The starting design was a 115-residue nanobody modelled against shikimate kinase from Bacillaceae, with all three CDR loops meeting the target's C-terminal region.

Target sequence: MRKNIVLVGFMGTGKSTVGKLLAEQLNRTFYDMDDVIVEKEGKSVAEIFSTKGERYFREVERKWTINYCTKKENAVVALGGGAFVQAPIREACLAHTEVVLLSLSWETWVERMEELKEGRPLLQEKNVKEIRNLFEERATMYAEAHHRIVTDGFTPEEVTEQIIALLQDEMQE

Starting nanobody: QVQLQESGGGLVQAGGSLRLSCAASGSIRRVATMTWYRQAPGKQREWVATMLSTGKTGYASSVEGRFTLSRDNAKNTVYLQMNSLKPEDTAVYYCNLQQGNKEYWGQGTQVTVSS

This is the structural model for those sequences.
């Protein structure tokens, strides 16, 4: 039985777009964990943060992310940008799934900043220096992923092709 | 164990060209990705260009159109052709190879572009 594929990475790295394409090509079901949480809670991520707080969001995120990553079959799961930082999520995904990091340089991320600000409370609350610190802090946890794909300068289709090649090489071993 | 050896750096006048090479040896998987980074004095290391194992290439906006990646799979070597060089391109250039969750770095090669 093939493990679920889990996409991790900082916000704005294209996890949802690549995840959809990957799931389509592999004939798997795609789940975006932020969308799942929104559906379960009946509120946007921003509304959950503002009305119930970050600790509540992280508890809900932990519950559903572990459930979807370990209990769903034949899936591609895109994690929310902070989910992999939580040790219980990270440990479960590393033990039971194929974890693929979609990495993006800070410079490329800054070029995309205008497009990324919409609907993202973290970006609206923090100045550029604070966002860079968050970006760098999270990168150390992302380094534990099983695979890392550089996304700088590539289309979602090209990134998806590289992931498929990587997974096929893993199967031959 | 993978080892990387950069070469081709040096001093060049603005508008000139250089070709950097990164030769890889050791246990190299066919899904390896090779990337060039650079670091100028007093600045953080920045991404320059990547070649995916599929052969697709991507470039930082500051170098696109001027720099070109190519590879020789028989020699496990990636080349960075750098044309129309500017003083802003002055940096130590590092080759990086990634396979799985492991990274390997070369020693760096100095590129200096005089005005």
């Amino acid at each position: 039985m093939r493990k679920n594929i889990v996409l991790v990475g900082f916000m704005g790295t294209g996890k949802s777009t690549v995840g959809k394409l990957l799931a389509e090509q592999l004939n798997r079901t795609f789940y975006d964990m932020d969308d799942v949480i929104v559906e379960k809670e009946g509120k946007s991520v921003a509304e959950i943060f503002s009305t119930k707080g970050e600790r509540y969001f992280r508890e809900v995120e932990r519950k559903w992310t572990i459930n979807y990553c370990t209990k769903k079959e034949n899936a591609v799961v895109a994690l929310g940008g902070g989910a992999f930082v939580q040790a219980p999520i990270r440990e479960a995904c590393l033990a039971h799934t194929e974890v693929v990091l979609l990495s993006l340089s800070w410079e490329t991320w800054v070029e995309r900043m205008e497009e990324l600000k919409e609907g993202r409370p973290l970006l609206q609350e923090k100045n550029v220096k604070e966002i860079r610190n968050l970006f760098e802090e999270r990168a150390t946890m992302y380094a534990e992923a099983h695979h890392r794909i550089v996304t700088d300068g590539f289309t979602p289709e090209e990134v998806t092709e590289q992931i498929i090649a990587l997974l096929q090489d893993e199967m031959q071993e | 164990q993978v080892q990387l050896q950069e070469s081709g750096g040096g001093l060049v006048q603005a508008g000139g060209s250089l070709r950097l090479s990164c030769a890889a040896s050791g246990s190299i998987r066919r899904v390896a990705t090779m990337t060039w980074y650079r670091q100028a004095p007093g600045k953080q290391r920045e991404w320059v260009a990547t070649m995916l194992s599929t052969g697709k290439t991507g470039y930082a906006s500051s170098v696109e159109g001027r720099f070109t990646l190519s590879r020789d799979n028989a020699k496990n070597t990636v080349y960075l052709q750098m044309n129309s060089l500017k003083p802003e391109d002055t940096a130590v250039y590092y080759c990086n190879l990634q396979q799985g969750n492991k990274e390997y770095w070369g020693q760096g090669t100095q590129v200096t572009v005089s005005s």

CDR1 lay along the acidic end of the target's terminal helix, CDR2 covered target Phe154 and Gln162, and CDR3 met the strand carrying target Arg148. All structures and outcomes were computed predictions, not laboratory measurements. Numbering is sequential along each chain; unless stated otherwise, cited residues up to 103 are the binder's and higher ones the target's.

The first mutant combined T50Y and L52R in CDR2. Thr50 had rested against target Val150 and Phe154, and Leu52 against Phe154 and Gln162. Predicted binding was far weaker, with no reliable pose. The larger side chains may have crowded this partly hydrophobic patch.

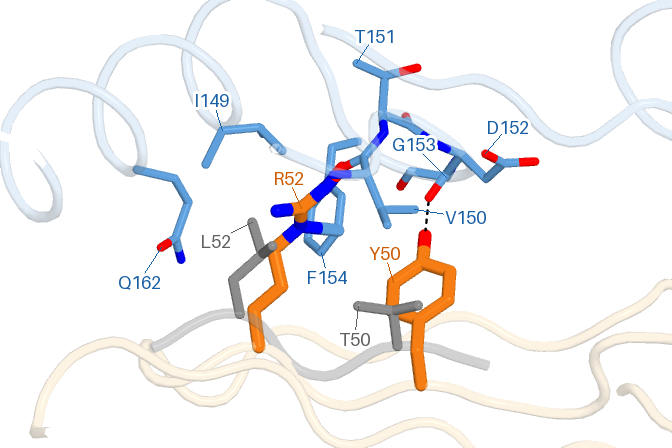
T50Y and L52R near target Val150, Phe154 and Gln162, with old side chains gray, new ones orange and target residues blue. Dashes in these pictures mark polar contacts in a single prediction; some don't hold up in repeat predictions, and the text doesn't count them.

T50D changed the same threonine alongside Q98D in CDR3, where Gln98 had hydrogen-bonded to target Arg148. The pair was predicted to be strongly deleterious, and the complex was not confidently modelled. Burying a carboxylate beside Phe154 was one plausible cost.

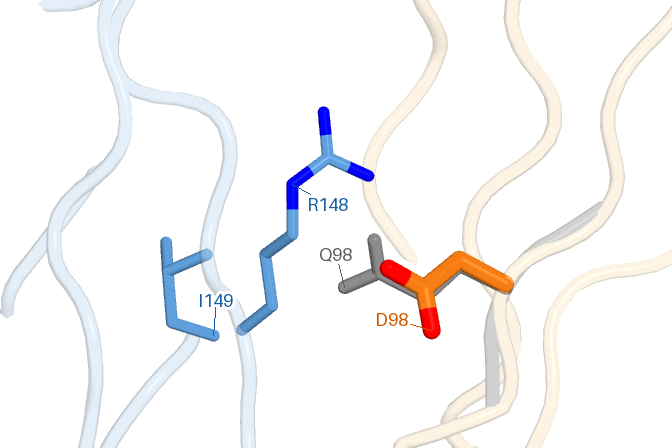
Q98D overlaid on the earlier pose beside target Arg148 and Ile149.

R30N and G100D altered residues in marginal contact: Arg30 in CDR1 with target Asp169 and Gln172, and Gly100 in CDR3 with His146 through Arg148. This was a much poorer predicted binder, lacking a dependable pose. Both mutations made the binder more negative, possibly a disadvantage against this acidic surface.

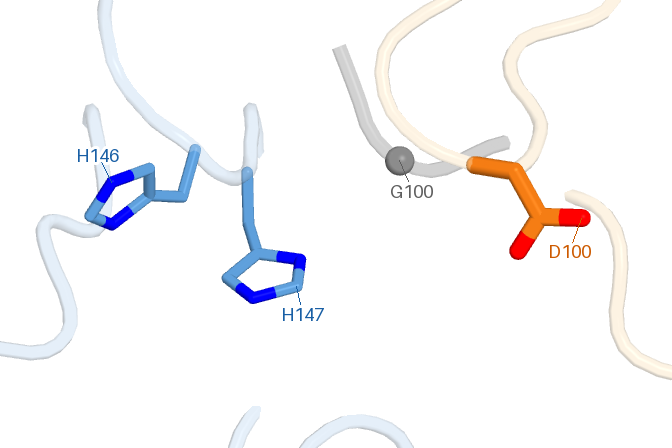
G100D overlaid on the earlier pose near target His146 and His147.

T54R and G58V both lay in CDR2. Thr54 had contacted target Glu161 and Gln162, while Gly58 had grazed the Asp152–Phe154 loop. The mutations were predicted to diminish binding sharply. No convincing pose emerged, perhaps because a branched valine could not fit beside the loop.

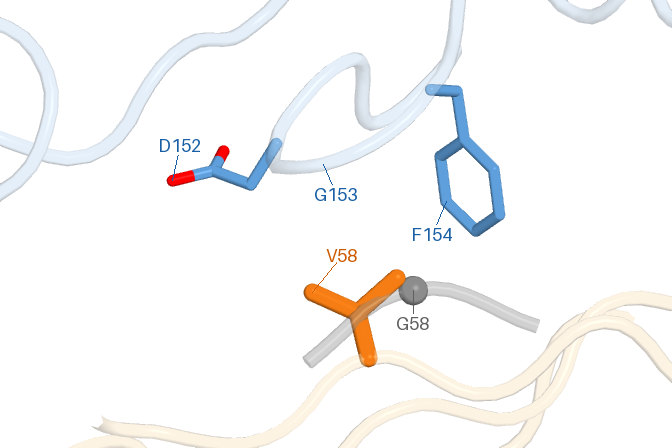
G58V beside target Asp152, Gly153 and Phe154.

A32S, at a CDR1 position without persistent target contact, accompanied L52R, at the leucine touching Phe154 and Gln162. Predicted binding was far weaker. Ser32 made no steady contact either, while Arg52 kept the packing and hydrogen-bonded to the Glu158 backbone. However, binder Ser53 lost its hydrogen bonds to Gln162, suggesting that arginine disturbed its neighbor.

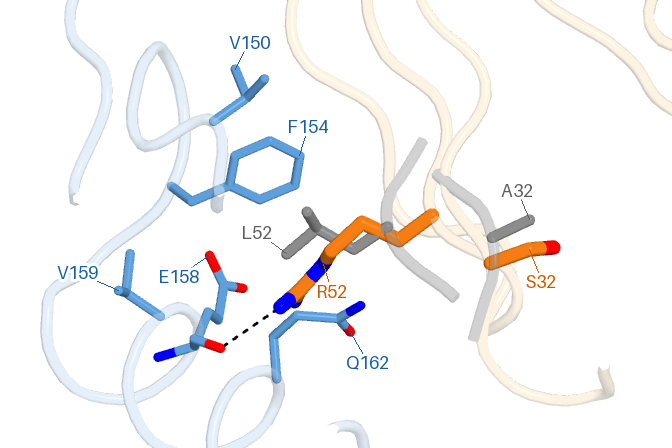
L52R and A32S with target Phe154, Glu158 and Gln162.

K56R and E103D, still made on the starting design, conserved charge. Lys56 in CDR2 had lain against target Phe154 and Glu158, and Glu103 in CDR3 had formed a salt bridge with Arg148. The pair was predicted to be beneficial, and this mutant became the working design. Arg56 added a salt bridge to Glu161, Asp103 retained its own, and Gly100 gained a backbone hydrogen bond with Arg148. Either mutation could have improved the fit.

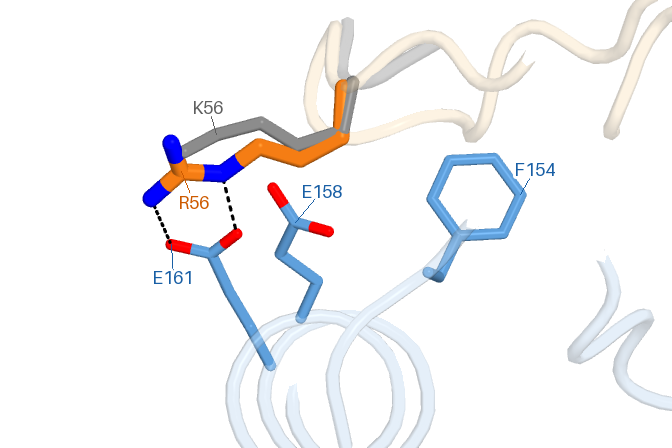
K56R among target Phe154, Glu158 and Glu161.

T50S and N101D came next. Thr50 had touched target Phe154, and Asn101 in CDR3 had hydrogen-bonded to the Ala145 backbone. The mutant was a poorer predicted binder. Ser50 still reached Phe154, but Asp101 only skimmed Ala145 and His146, and the Gly100 backbone bond disappeared. Aspartate's lack of a side-chain hydrogen-bond donor may have contributed.

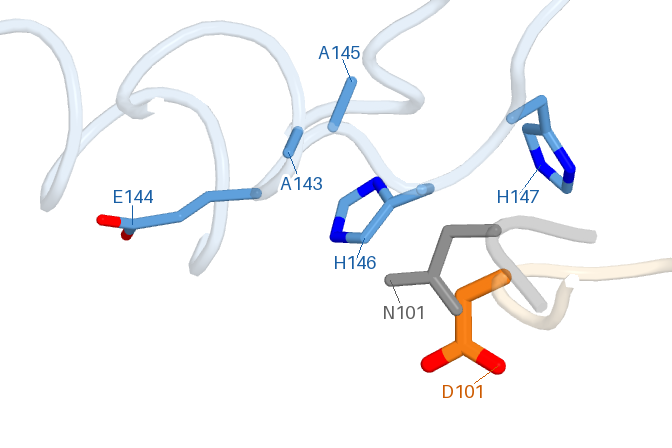
N101D beside target Ala143 through His147.

V31S, R56K and Q98N spanned all three CDRs. Val31 had contacted target Gln162, Ala165, Leu166 and Asp169, Arg56 had paired with Glu161, and Gln98 had bonded to the Arg148 backbone. Together they were predicted to boost binding and were carried forward. Ser31 added hydrogen bonds to Asp169, Lys56 kept the salt bridge, Asn98 largely withdrew from Arg148, and binder Thr33 settled against Gln162. A small hydroxyl plausibly suited the acidic helix, although its effect was not isolated.

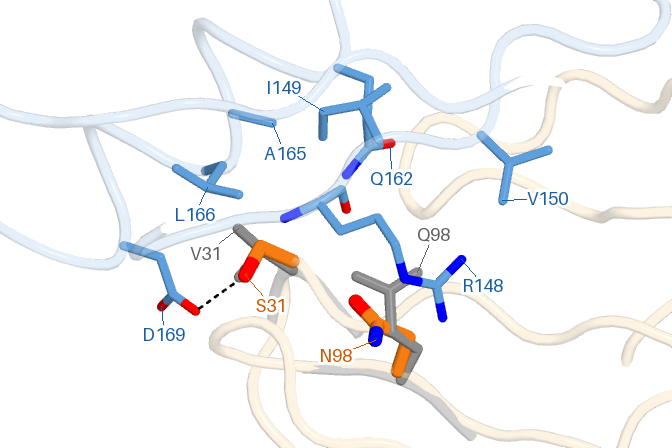
V31S and Q98N with target Arg148, Gln162, Leu166 and Asp169.

K56H, T57Y and N101L replaced the lysine paired with target Glu161, a threonine brushing Gly153 and Phe154, and an asparagine now bonded to the Ala143 and Ala145 backbones. The set was predicted to be neutral and was not retained. His56 hydrogen-bonded to Glu158 and Glu161, Tyr57 stayed peripheral, and Leu101 met His146 through packing and a backbone bond. New contacts apparently balanced those lost.

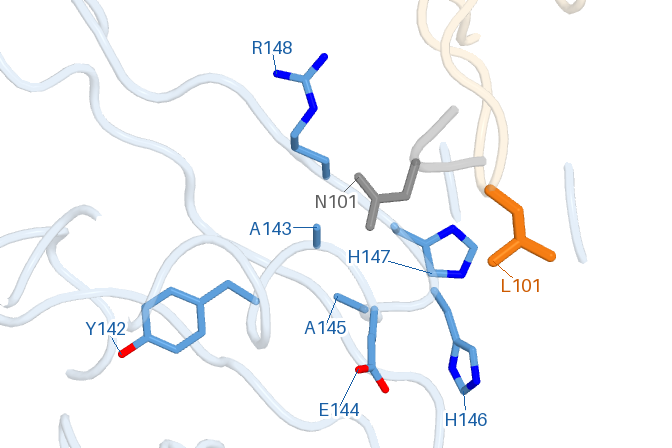
N101L near target Ala143, Ala145, His146 and His147.

S31D, L52P and N98L changed the serine bonded to target Asp169, the leucine against Phe154 and Gln162, and the asparagine near Arg148. Predicted binding was much weaker, and the binder could not be placed reliably. Repulsion between Asp31 and Asp169, or distortion of CDR2 by proline, could have been responsible.

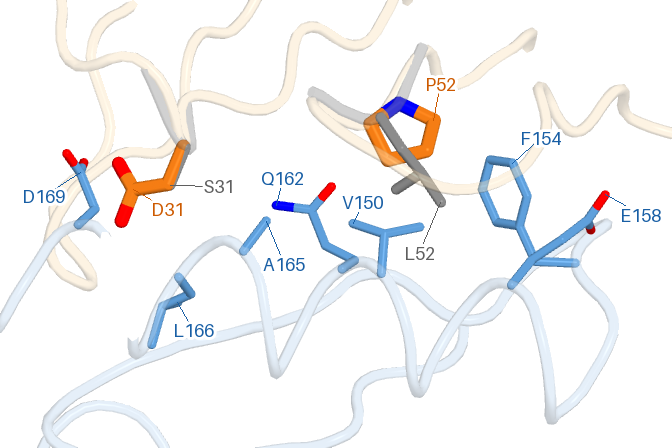
S31D and L52P overlaid on the earlier pose with target Phe154, Gln162 and Asp169.

R29D, S31V and G58S were then combined. Arg29 in CDR1 had formed salt bridges with target Glu170 and Glu173, Ser31 had bonded to Asp169, and Gly58 had bordered Asp152–Phe154. The combination was predicted to be deleterious. Ser58 gained a bond to the Asp152 backbone, but Val31 lost the Asp169 hydrogen bonds and Asp29 faced the like charge of Glu173. The CDR1 losses probably dominated.

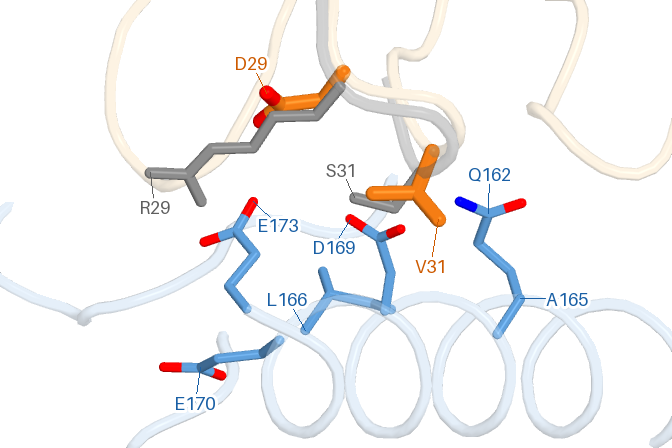
S31V and R29D near target Asp169, Glu170 and Glu173.

T33L and G58L introduced leucines where Thr33 in CDR1 had leaned on target Gln162 and Gly58 had lightly touched Asp152–Phe154. The result was a far poorer predicted binder with no trustworthy pose. As with G58V, excess bulk was a possible cause.

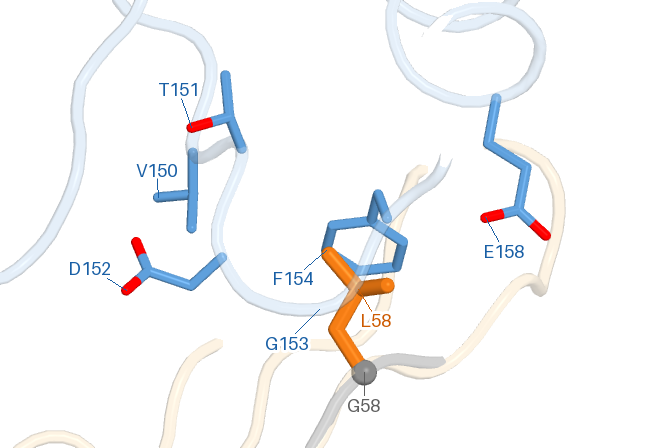
G58L overlaid on the earlier pose beside target Asp152, Gly153 and Phe154.

L52Y, G100M and D103H affected the leucine covering target Phe154, the glycine near His146 and His147, and the aspartate paired with Arg148. They were predicted to diminish binding greatly, leaving the pose uncertain. Crowding at 52 or 100 and loss of the acidic partner for Arg148 were all plausible explanations.

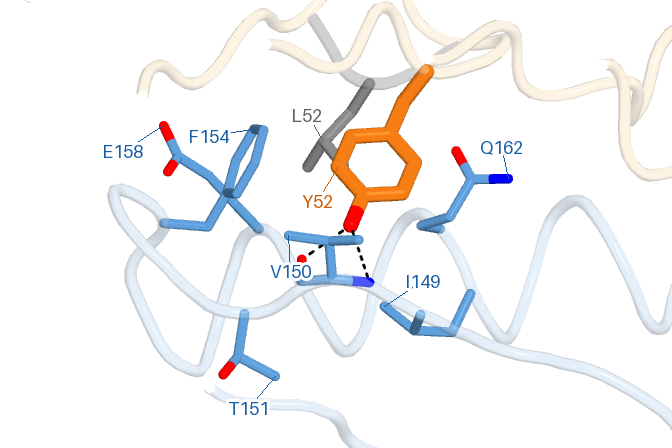
L52Y among target Val150, Phe154, Glu158 and Gln162.

S31N and D103E lengthened the side chains engaging target Asp169 and Arg148, respectively. Predicted binding was weaker. Glu103 kept the salt bridge and CDR3 gained contacts, but Asn31 lost the backbone bond to Asp169 while retaining a side-chain one, and Thr33 left Gln162. The smaller serine may have let CDR1 sit closer.

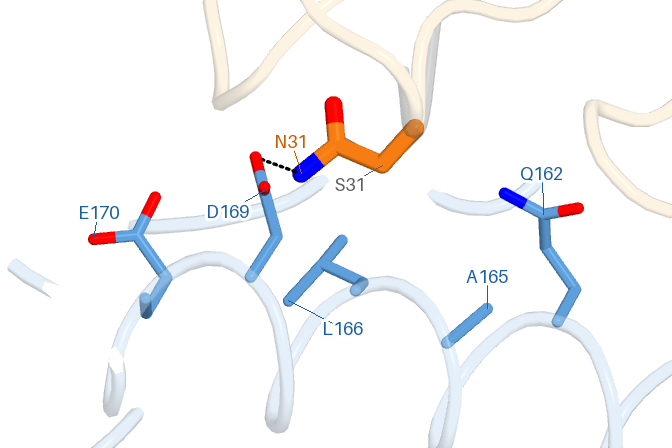
S31N near target Gln162, Leu166 and Asp169.

R30Y was paired with N98D. In the working design, Arg30 had formed a salt bridge with target Asp169 and a hydrogen bond with Gln172, while Asn98 had scarcely reached Arg148. The pair was predicted to be highly deleterious. The binder shifted, leaving Tyr30 without a stable partner and Asp98 just touching target Val85. Losing the arginine's attraction to the helix may have loosened CDR1.

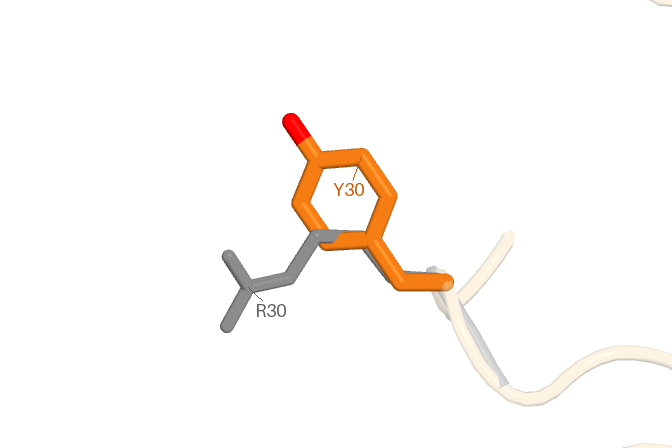
R30Y with the old binder overlaid on the new pose and no target residue near enough to draw.

T54N, T57L and G58S altered CDR2, where Thr54 had rested on target Glu161, and Thr57 and Gly58 had skirted the Phe154 loop. Predicted binding was essentially unchanged, and the working design was kept. Asn54 hydrogen-bonded to Glu161, Leu57 remained marginal, and Ser58 bonded to the Asp152 backbone while contacting Gly153 and Phe154. These added contacts did not explain the absence of a gain.

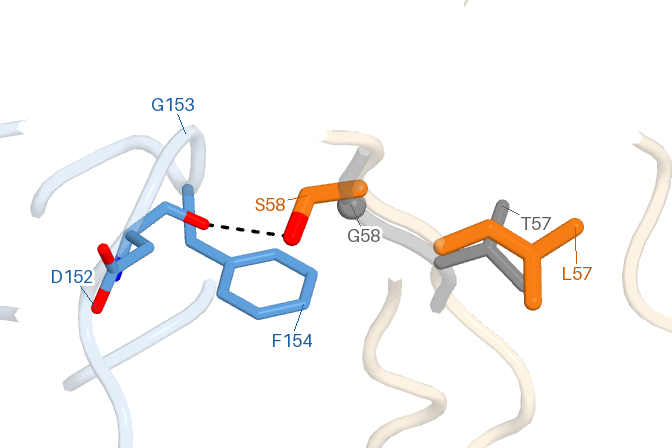
G58S and T57L beside target Asp152, Gly153 and Phe154.

The best design overall carried V31S, Q98N and E103D, with position 56 restored to lysine. It was a far better predicted binder than the start, and its interface was confidently modelled.

Final nanobody: QVQLQESGGGLVQAGGSLRLSCAASGSIRRSATMTWYRQAPGKQREWVATMLSTGKTGYASSVEGRFTLSRDNAKNTVYLQMNSLKPEDTAVYYCNLNQGNKDYWGQGTQVTVSS

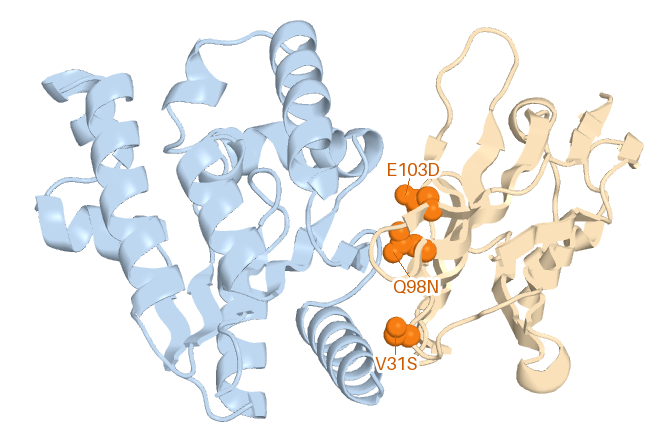
The final complex, with the target pale blue, the binder pale orange and the V31S, Q98N and E103D side chains as orange spheres.

The predictions favored a positive, hydrogen-bonding CDR1 against the target's acidic helix end: Arg29 for Glu170 and Glu173, and Arg30 and a small Ser31 for Asp169. In CDR2 they favored Thr50 and Leu52 against target Phe154, Ser53 bonded to Gln162, and a basic or hydrogen-bonding residue at 56 for Glu161. In CDR3 they favored an acid at 103 for target Arg148, aspartate in the best design, while asparagine or leucine was tolerated at 101.

Because mutations always came in groups, these individual preferences remained inferences. The predictions argued against acids at binder positions 29, 31, 50, 98, 100 and 101, against replacing Arg30, Thr50, Leu52 or Gly100, and against side chains bulkier than serine at 58.